# Fitting a minibinder to a thioredoxin-like protein

A methionine sits on a loop at this binding site, just after a glycine and two valines. The target is the thioredoxin-like fold domain-containing protein of Pogseptimavirus VspSw1, and the binder is a helical protein of 92 residues. None of these designs has been made or assayed, so structures and outcomes are all predictions.

Target sequence: MKIYLFSSNGCYPCEKAQDVVSKILKENPLIDIIKVTRPDPLFASYGVVMVPTLLIDPGDKPGAALVGVSNITKVEVEGLLRDFGFLQ

Starting binder: PEEEEELLEALYEEFMEVFREGDEEEIMEWLERQIEFLRDQSEEFREVVDFMEDFLEAIQEGDRRGFRRRKRMAREQFRELYREIMERLRRR

This is the structural model for those sequences.
């Protein structure tokens, strides 16, 4: 199971998304969210062209994504993490 | 104005159908046609062209085995792009 934050350098919305992720990681130190910055083959692998995008790949079942900074909020990210069993 | 909104709505519906039903070749051909058509439209469609060009490149770079996953991601991303552009058009 992998959790990614797709990002790019020089992207202000990406910085805001990272702020949300950083707060969640401070509160939940066992959760690992991997930052993926352009260029990276994972972009093509998952078909990600818009940043920021937060993506959960459970490996064995359909995943989920939050596309765009307006959707990458603490509430929305925590909701997805609960749905996939990372938070209670 | 309203003509741009109607064009974008029609494009959105067609995009969603093509990316649900289409195979890789059908999707690539469809994207190429839309890119050519939209390139001469208003500046608001520049972001749509950019998205389609970037996704076409991602199809060409990606493993065929992940194509269904990438189709789903295309739909998710275009939905957000559509929402953003439509919001701007309606404020004008």
């Amino acid at each position: 199971m992998k959790i990614y934050l797709f990002s790019s350098n020089g992207c202000y919305p990406c910085e805001k998304a990272q702020d949300v992720v950083s707060k969640i990681l401070k509160e939940n130190p066992l959760i690992d969210i991997i930052k993926v910055t352009r260029p990276d083959p994972l972009f093509a692998s998952y078909g990600v062209v818009m940043v920021p995008t937060l993506l959960i790949d459970p490996g064995d079942k359909p995943g989920a994504a939050l596309v765009g900074v307006s959707n990458i909020t603490k509430v929305e990210v925590e909701g997805l993490l609960r749905d996939f069993g990372f938070l209670q | 104005p309203e003509e741009e909104e109607e064009l974008l709505e029609a494009l959105y519906e067609e995009f969603m159908e093509v990316f649900r039903e289409g195979d890789e070749e059908e999707i690539m051909e469809w994207l190429e046609r839309q890119i050519e058509f939209l390139r001469d439209q208003s500046e608001e469609f520049r972001e749509v062209v950019d998205f389609m060009e970037d996704f076409l490149e991602a199809i060409q770079e990606g493993d065929r085995r992940g194509f269904r996953r990438r189709k789903r991601m295309a739909r998710e991303q275009f939905r957000e792009l559509y929402r953003e552009i439509m919001e701007r058009l309606r404020r004008r």

The binder's third and fourth helices face the target around that methionine, Met50. Each round makes one swap in the template, meaning the best design so far.

## Round 1

Q: What does Arg83Leu do in the binder's fourth helix?

A: It is predicted to be deleterious. Arginine hydrogen-bonds to target Ser70, while leucine finds no lasting partner, so the missing bond probably explains the cost. Arg83 stays.

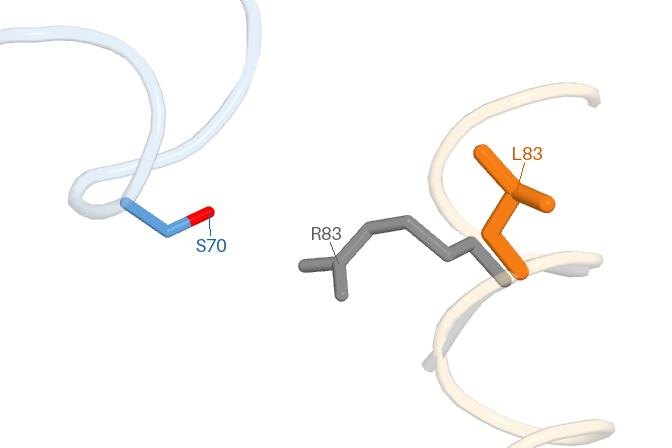
Arg83Leu near target Ser70, with the old side chain gray, the new one orange and target residues blue. Throughout, dashed lines are the polar contacts of just the one model drawn; the description keeps to bonds found in a majority of the models.

## Round 2

Q: How does Glu76Ile fare on the same helix?

A: Predicted affinity rises, and Ile76 joins the template. Glutamate only grazes target Val67, whereas isoleucine brushes both Ala65 and Val67, a nonpolar patch that plausibly prefers an uncharged neighbor. Elsewhere, binder Ala58 now meets target Ala44, and binder Arg72 hydrogen-bonds to the backbone of target Gly63.

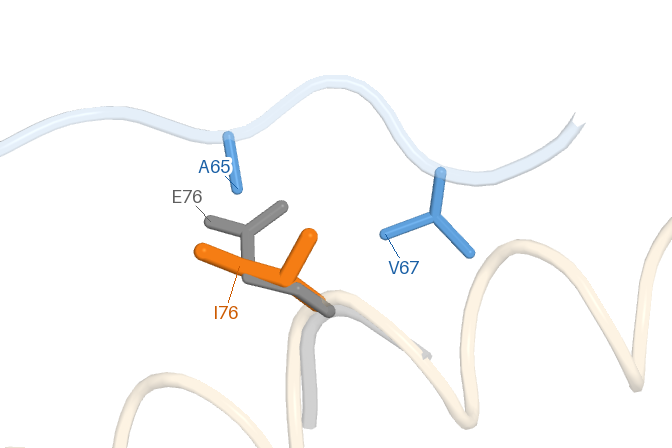
Glu76Ile beside target Ala65 and Val67.

## Round 3

Q: What follows from Phe55Leu in the third helix?

A: The swap is predicted to be neutral, and Phe55 stays. Leucine keeps the contact with target Val49 but not Gly47. Binder Ala58 also leaves target Ala44, and binder Arg70 loses its bond to target Ser45, apparently at little cost.

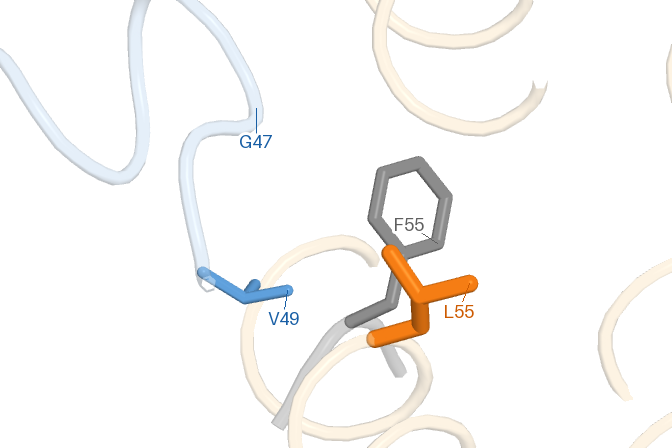
Phe55Leu with target Gly47 and Val49.

## Round 4

Q: What happens when Gln77Glu adds a charge to the fourth helix?

A: It comes out behind in the prediction. Glutamine hydrogen-bonds to the target backbone at Gly47, Val49 and Met50. Glutamate loses the Gly47 bond, probably because it has no hydrogen to donate to a carbonyl. Nearby packing also shifts, and the template is unchanged.

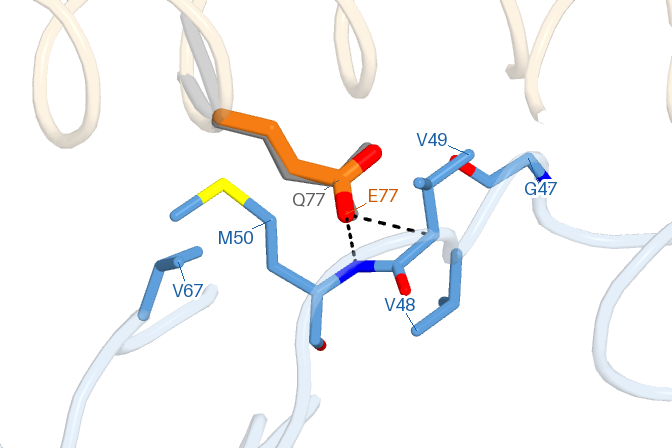
Gln77Glu among target Gly47, Val48, Val49, Met50 and Val67.

## Round 5

Q: And a nonpolar side chain there, with Gln77Met?

A: Predicted affinity falls sharply, so Gln77 stays. Methionine still lies against target Val48, Val49, Met50 and Val67, but the backbone hydrogen bonds vanish, likely leaving polar groups covered and unpaired. Among other changes, binder Arg69 loses its salt bridge to target Asp57.

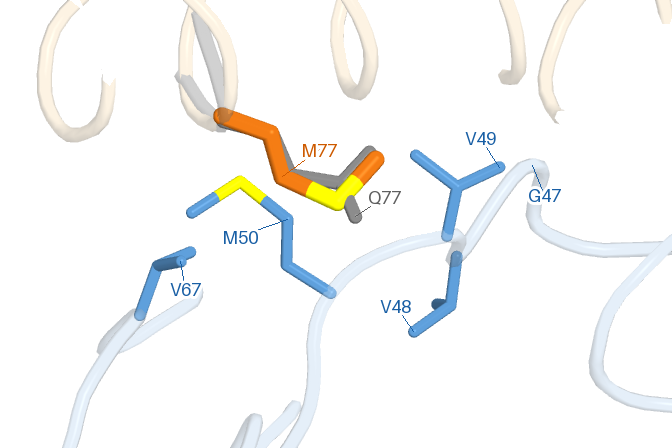
Gln77Met against target Gly47 through Met50, and Val67.

## Round 6

Q: What comes of Ala58Phe in the third helix?

A: It finishes level in the prediction and is not kept. Alanine touches only target Ala44, while the ring also reaches Phe43, Gly47, Val48 and Val49. Binder Phe55 loses touch with target Gly47, however, suggesting that the rings compete for space.

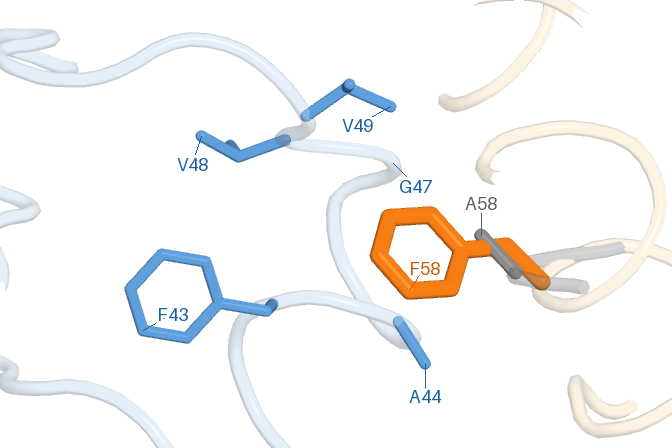
Ala58Phe with target Phe43, Ala44 and Gly47 through Val49.

## Round 7

Q: What about Ala58Ile?

A: This swap is predicted to stabilize the complex, and Ile58 enters the template. Isoleucine keeps the contact with target Ala44 and adds Gly47. It seems to fill more space than alanine without displacing binder Phe55 as the ring does.

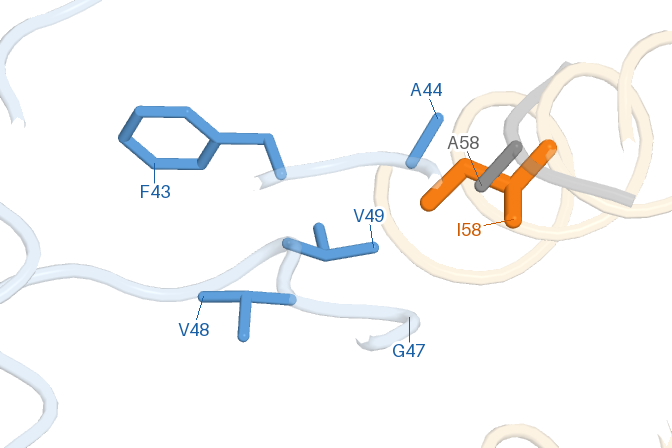
Ala58Ile with target Phe43, Ala44 and Gly47 through Val49.

## Round 8

Q: Back on the fourth helix, how does Arg70Phe compare?

A: It is expected to reduce affinity and is dropped. Arginine hydrogen-bonds to the backbone of target Ser45 and lies along Ser45, Tyr46 and Gly47, while phenylalanine touches only Gly47. Binder Arg69 loses its bonds to target Ser45, and binder Ile58 parts from target Gly47. The rigid ring may be disturbing its neighbors.

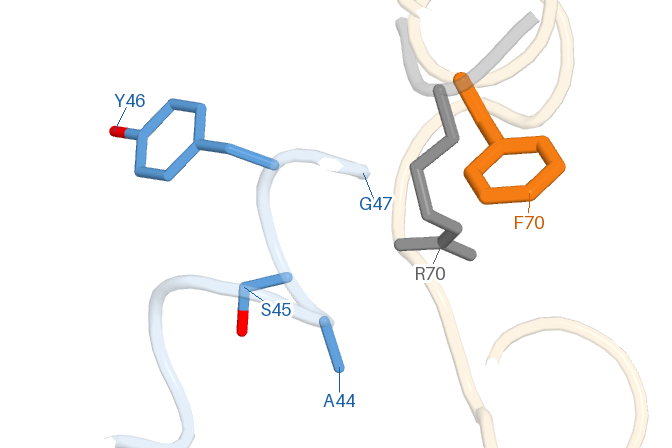
Arg70Phe alongside target Ala44 through Gly47.

## Round 9

Q: What does Gly66Lys do in a binder loop?

A: It is predicted to be strongly deleterious, and Gly66 stays. Glycine has no persistent target contact, and the variant cannot be placed reliably on the target, so contacts offer no explanation. The loop may need glycine's small size or unusual backbone angles.

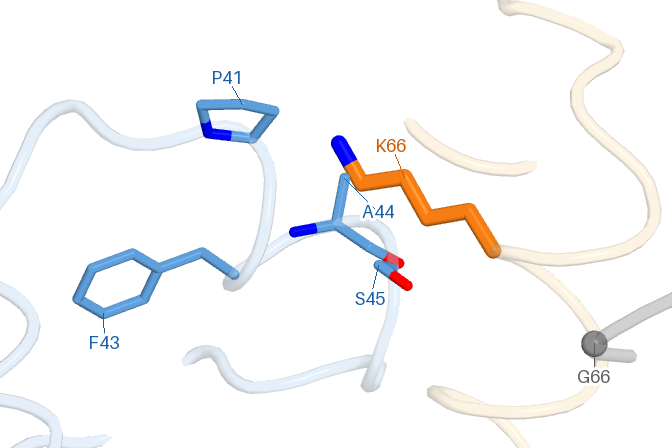
Gly66Lys, overlaid on the template's pose, near target Pro41, Phe43, Ala44 and Ser45.

## Round 10

Q: What is the effect of Arg70Leu?

A: Predicted affinity holds steady, and the template keeps arginine. Leucine only skims target Ala44 through Gly47, and the hydrogen bonds from binder positions 69 and 70 to target Ser45 disappear. Those bonds thus look dispensable, which points to the ring as the trouble with phenylalanine.

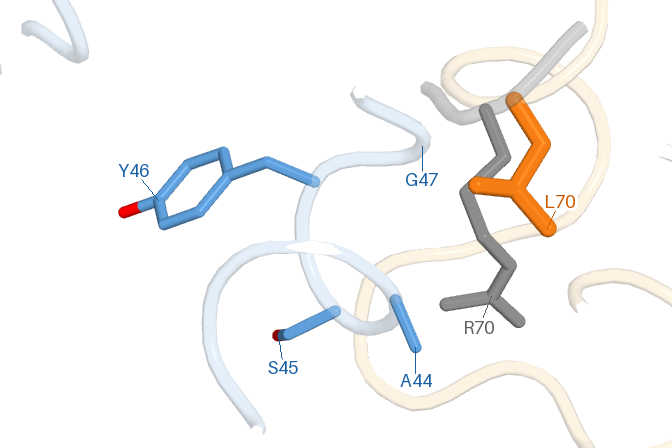
Arg70Leu alongside target Ala44 through Gly47.

## Round 11

Q: How does Arg79Lys fare in the fourth helix?

A: It is predicted to be neutral and is not adopted. Neither side chain settles against the target, and the positive charge is preserved, so the interface probably sees little difference.

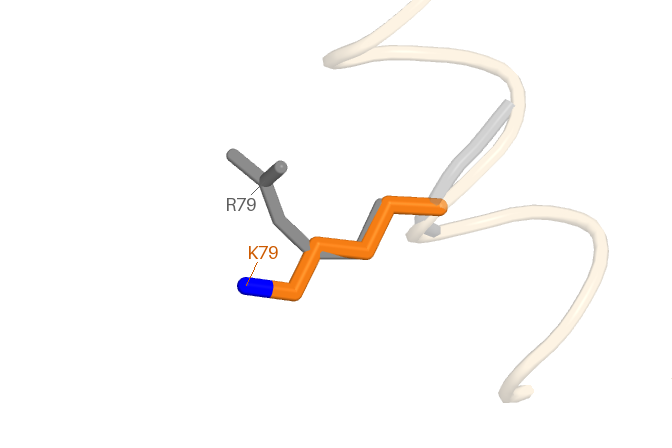
Arg79Lys, with no target residue near enough to draw.

## Round 12

Q: What does Asp54Phe bring to the third helix?

A: It is predicted to destabilize the complex, so Asp54 stays. Both side chains rest on target Val49, and that contact does not explain the result. The position may favor an acidic or less bulky residue.

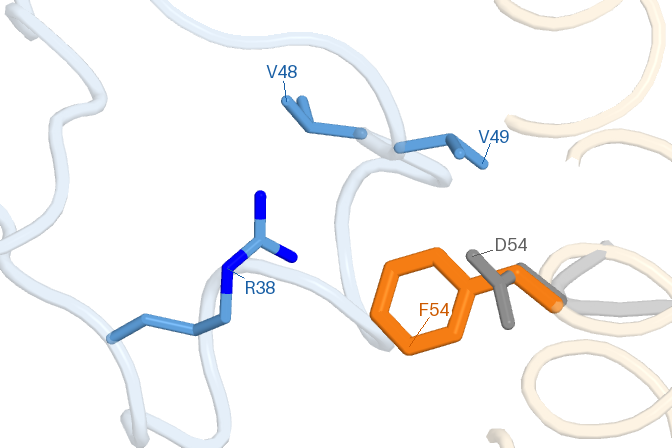
Asp54Phe near target Arg38, Val48 and Val49.

## Round 13

Q: And Asp54Glu?

A: No real change in affinity is expected, and the template stands. Glutamate retains both the negative charge and the contact with target Val49, and its extra length seems tolerated.

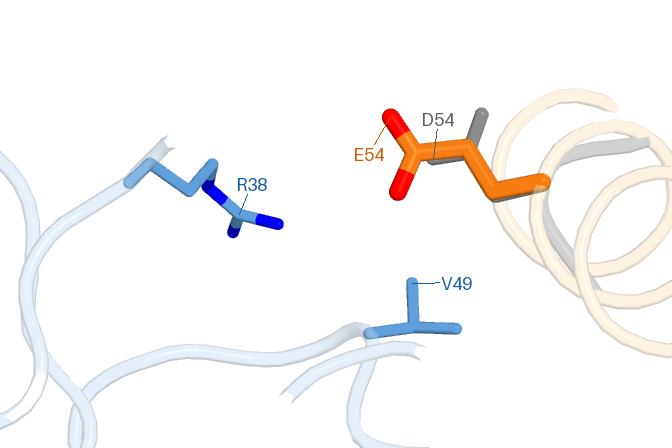
Asp54Glu near target Arg38 and Val49.

## Round 14

Q: What happens with Gln34Glu in the second helix?

A: The prediction is about even, and Gln34 stays. Neither residue engages the target steadily, which may be why a swap that is costly at binder position 77 passes unnoticed here.

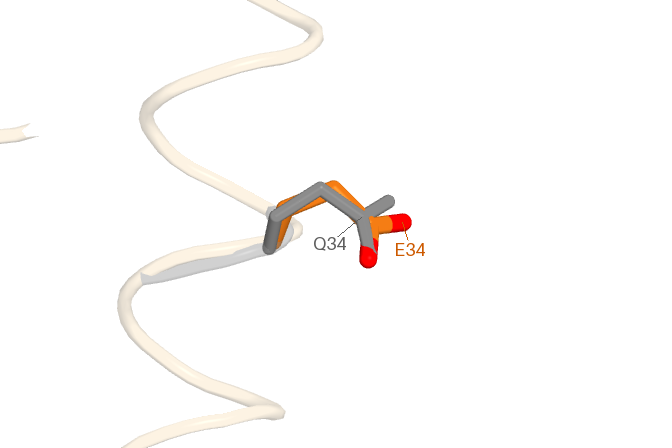
Gln34Glu, with no target residue in drawing range.

## Round 15

Q: Where does Leu81His, in the fourth helix, leave the design?

A: It comes out far behind in the prediction, so Leu81 remains. Both residues touch target Met50, but polar histidine is probably a poorer match for that greasy side chain. Binder Glu80 also loses contact with target Met50, and binder Arg70 its bond to target Ser45, although binder Ile58 now reaches target Val49.

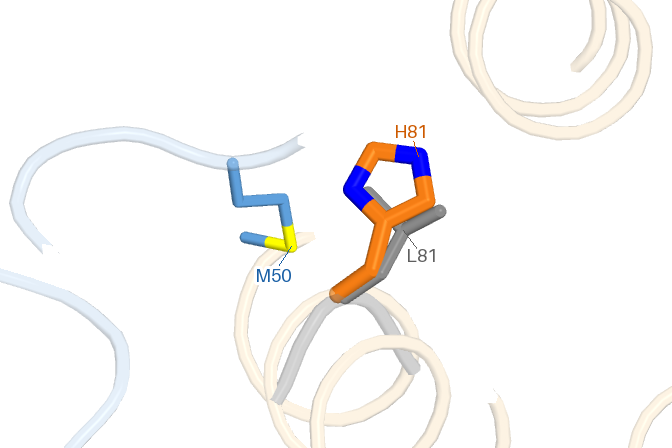
Leu81His beside target Met50.

## Round 16

Q: What does Glu80Asp do one position earlier?

A: Predicted affinity falls, and Glu80 stays. Aspartate still hydrogen-bonds to target Asn71 and touches Val67, but it no longer meets Met50. Since the charge is unchanged, the shorter reach is the likely cause.

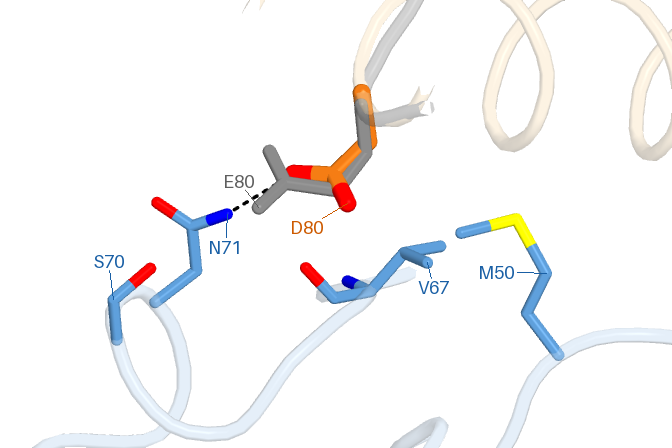
Glu80Asp among target Met50, Val67, Ser70 and Asn71.

## What this target wants

The best design carries Glu76Ile and Ala58Ile, and comes out far ahead of the start in the prediction.

Final binder: PEEEEELLEALYEEFMEVFREGDEEEIMEWLERQIEFLRDQSEEFREVVDFMEDFLEIIQEGDRRGFRRRKRMARIQFRELYREIMERLRRR

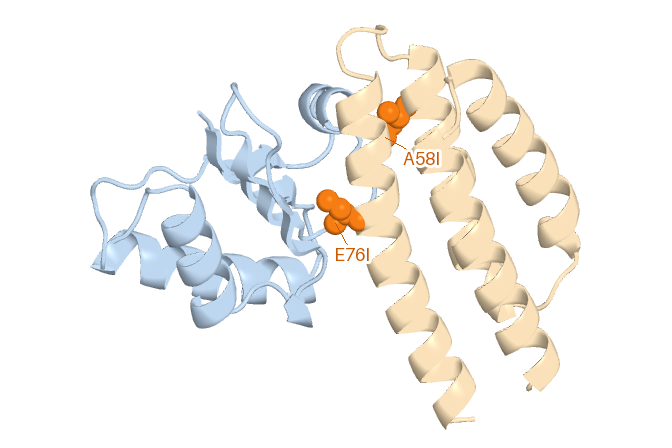
The final complex, with the target pale blue, the binder pale orange and the Ala58Ile and Glu76Ile side chains as orange spheres.

The predictions favor a binder that pairs with the backbone of the target's Gly47 to Met50 loop and covers the nonpolar surface around it. At binder position 77, that means glutamine, whose amide both donates and accepts hydrogen bonds. Around target Met50, they favor a nonpolar leucine at binder position 81 and the reach of glutamate at 80. Isoleucines at binder positions 58 and 76 suit the small patches at target Ala44 and Ala65, while binder Arg83 supplies a polar partner for target Ser70.

Some variation is tolerated in the binder, including leucine at 55 or 70 and glutamate at 54. The predictions argue against phenylalanine at 54 or 70, glutamate or methionine at 77, aspartate at 80, histidine at 81, leucine at 83, and lysine in place of the loop's Gly66.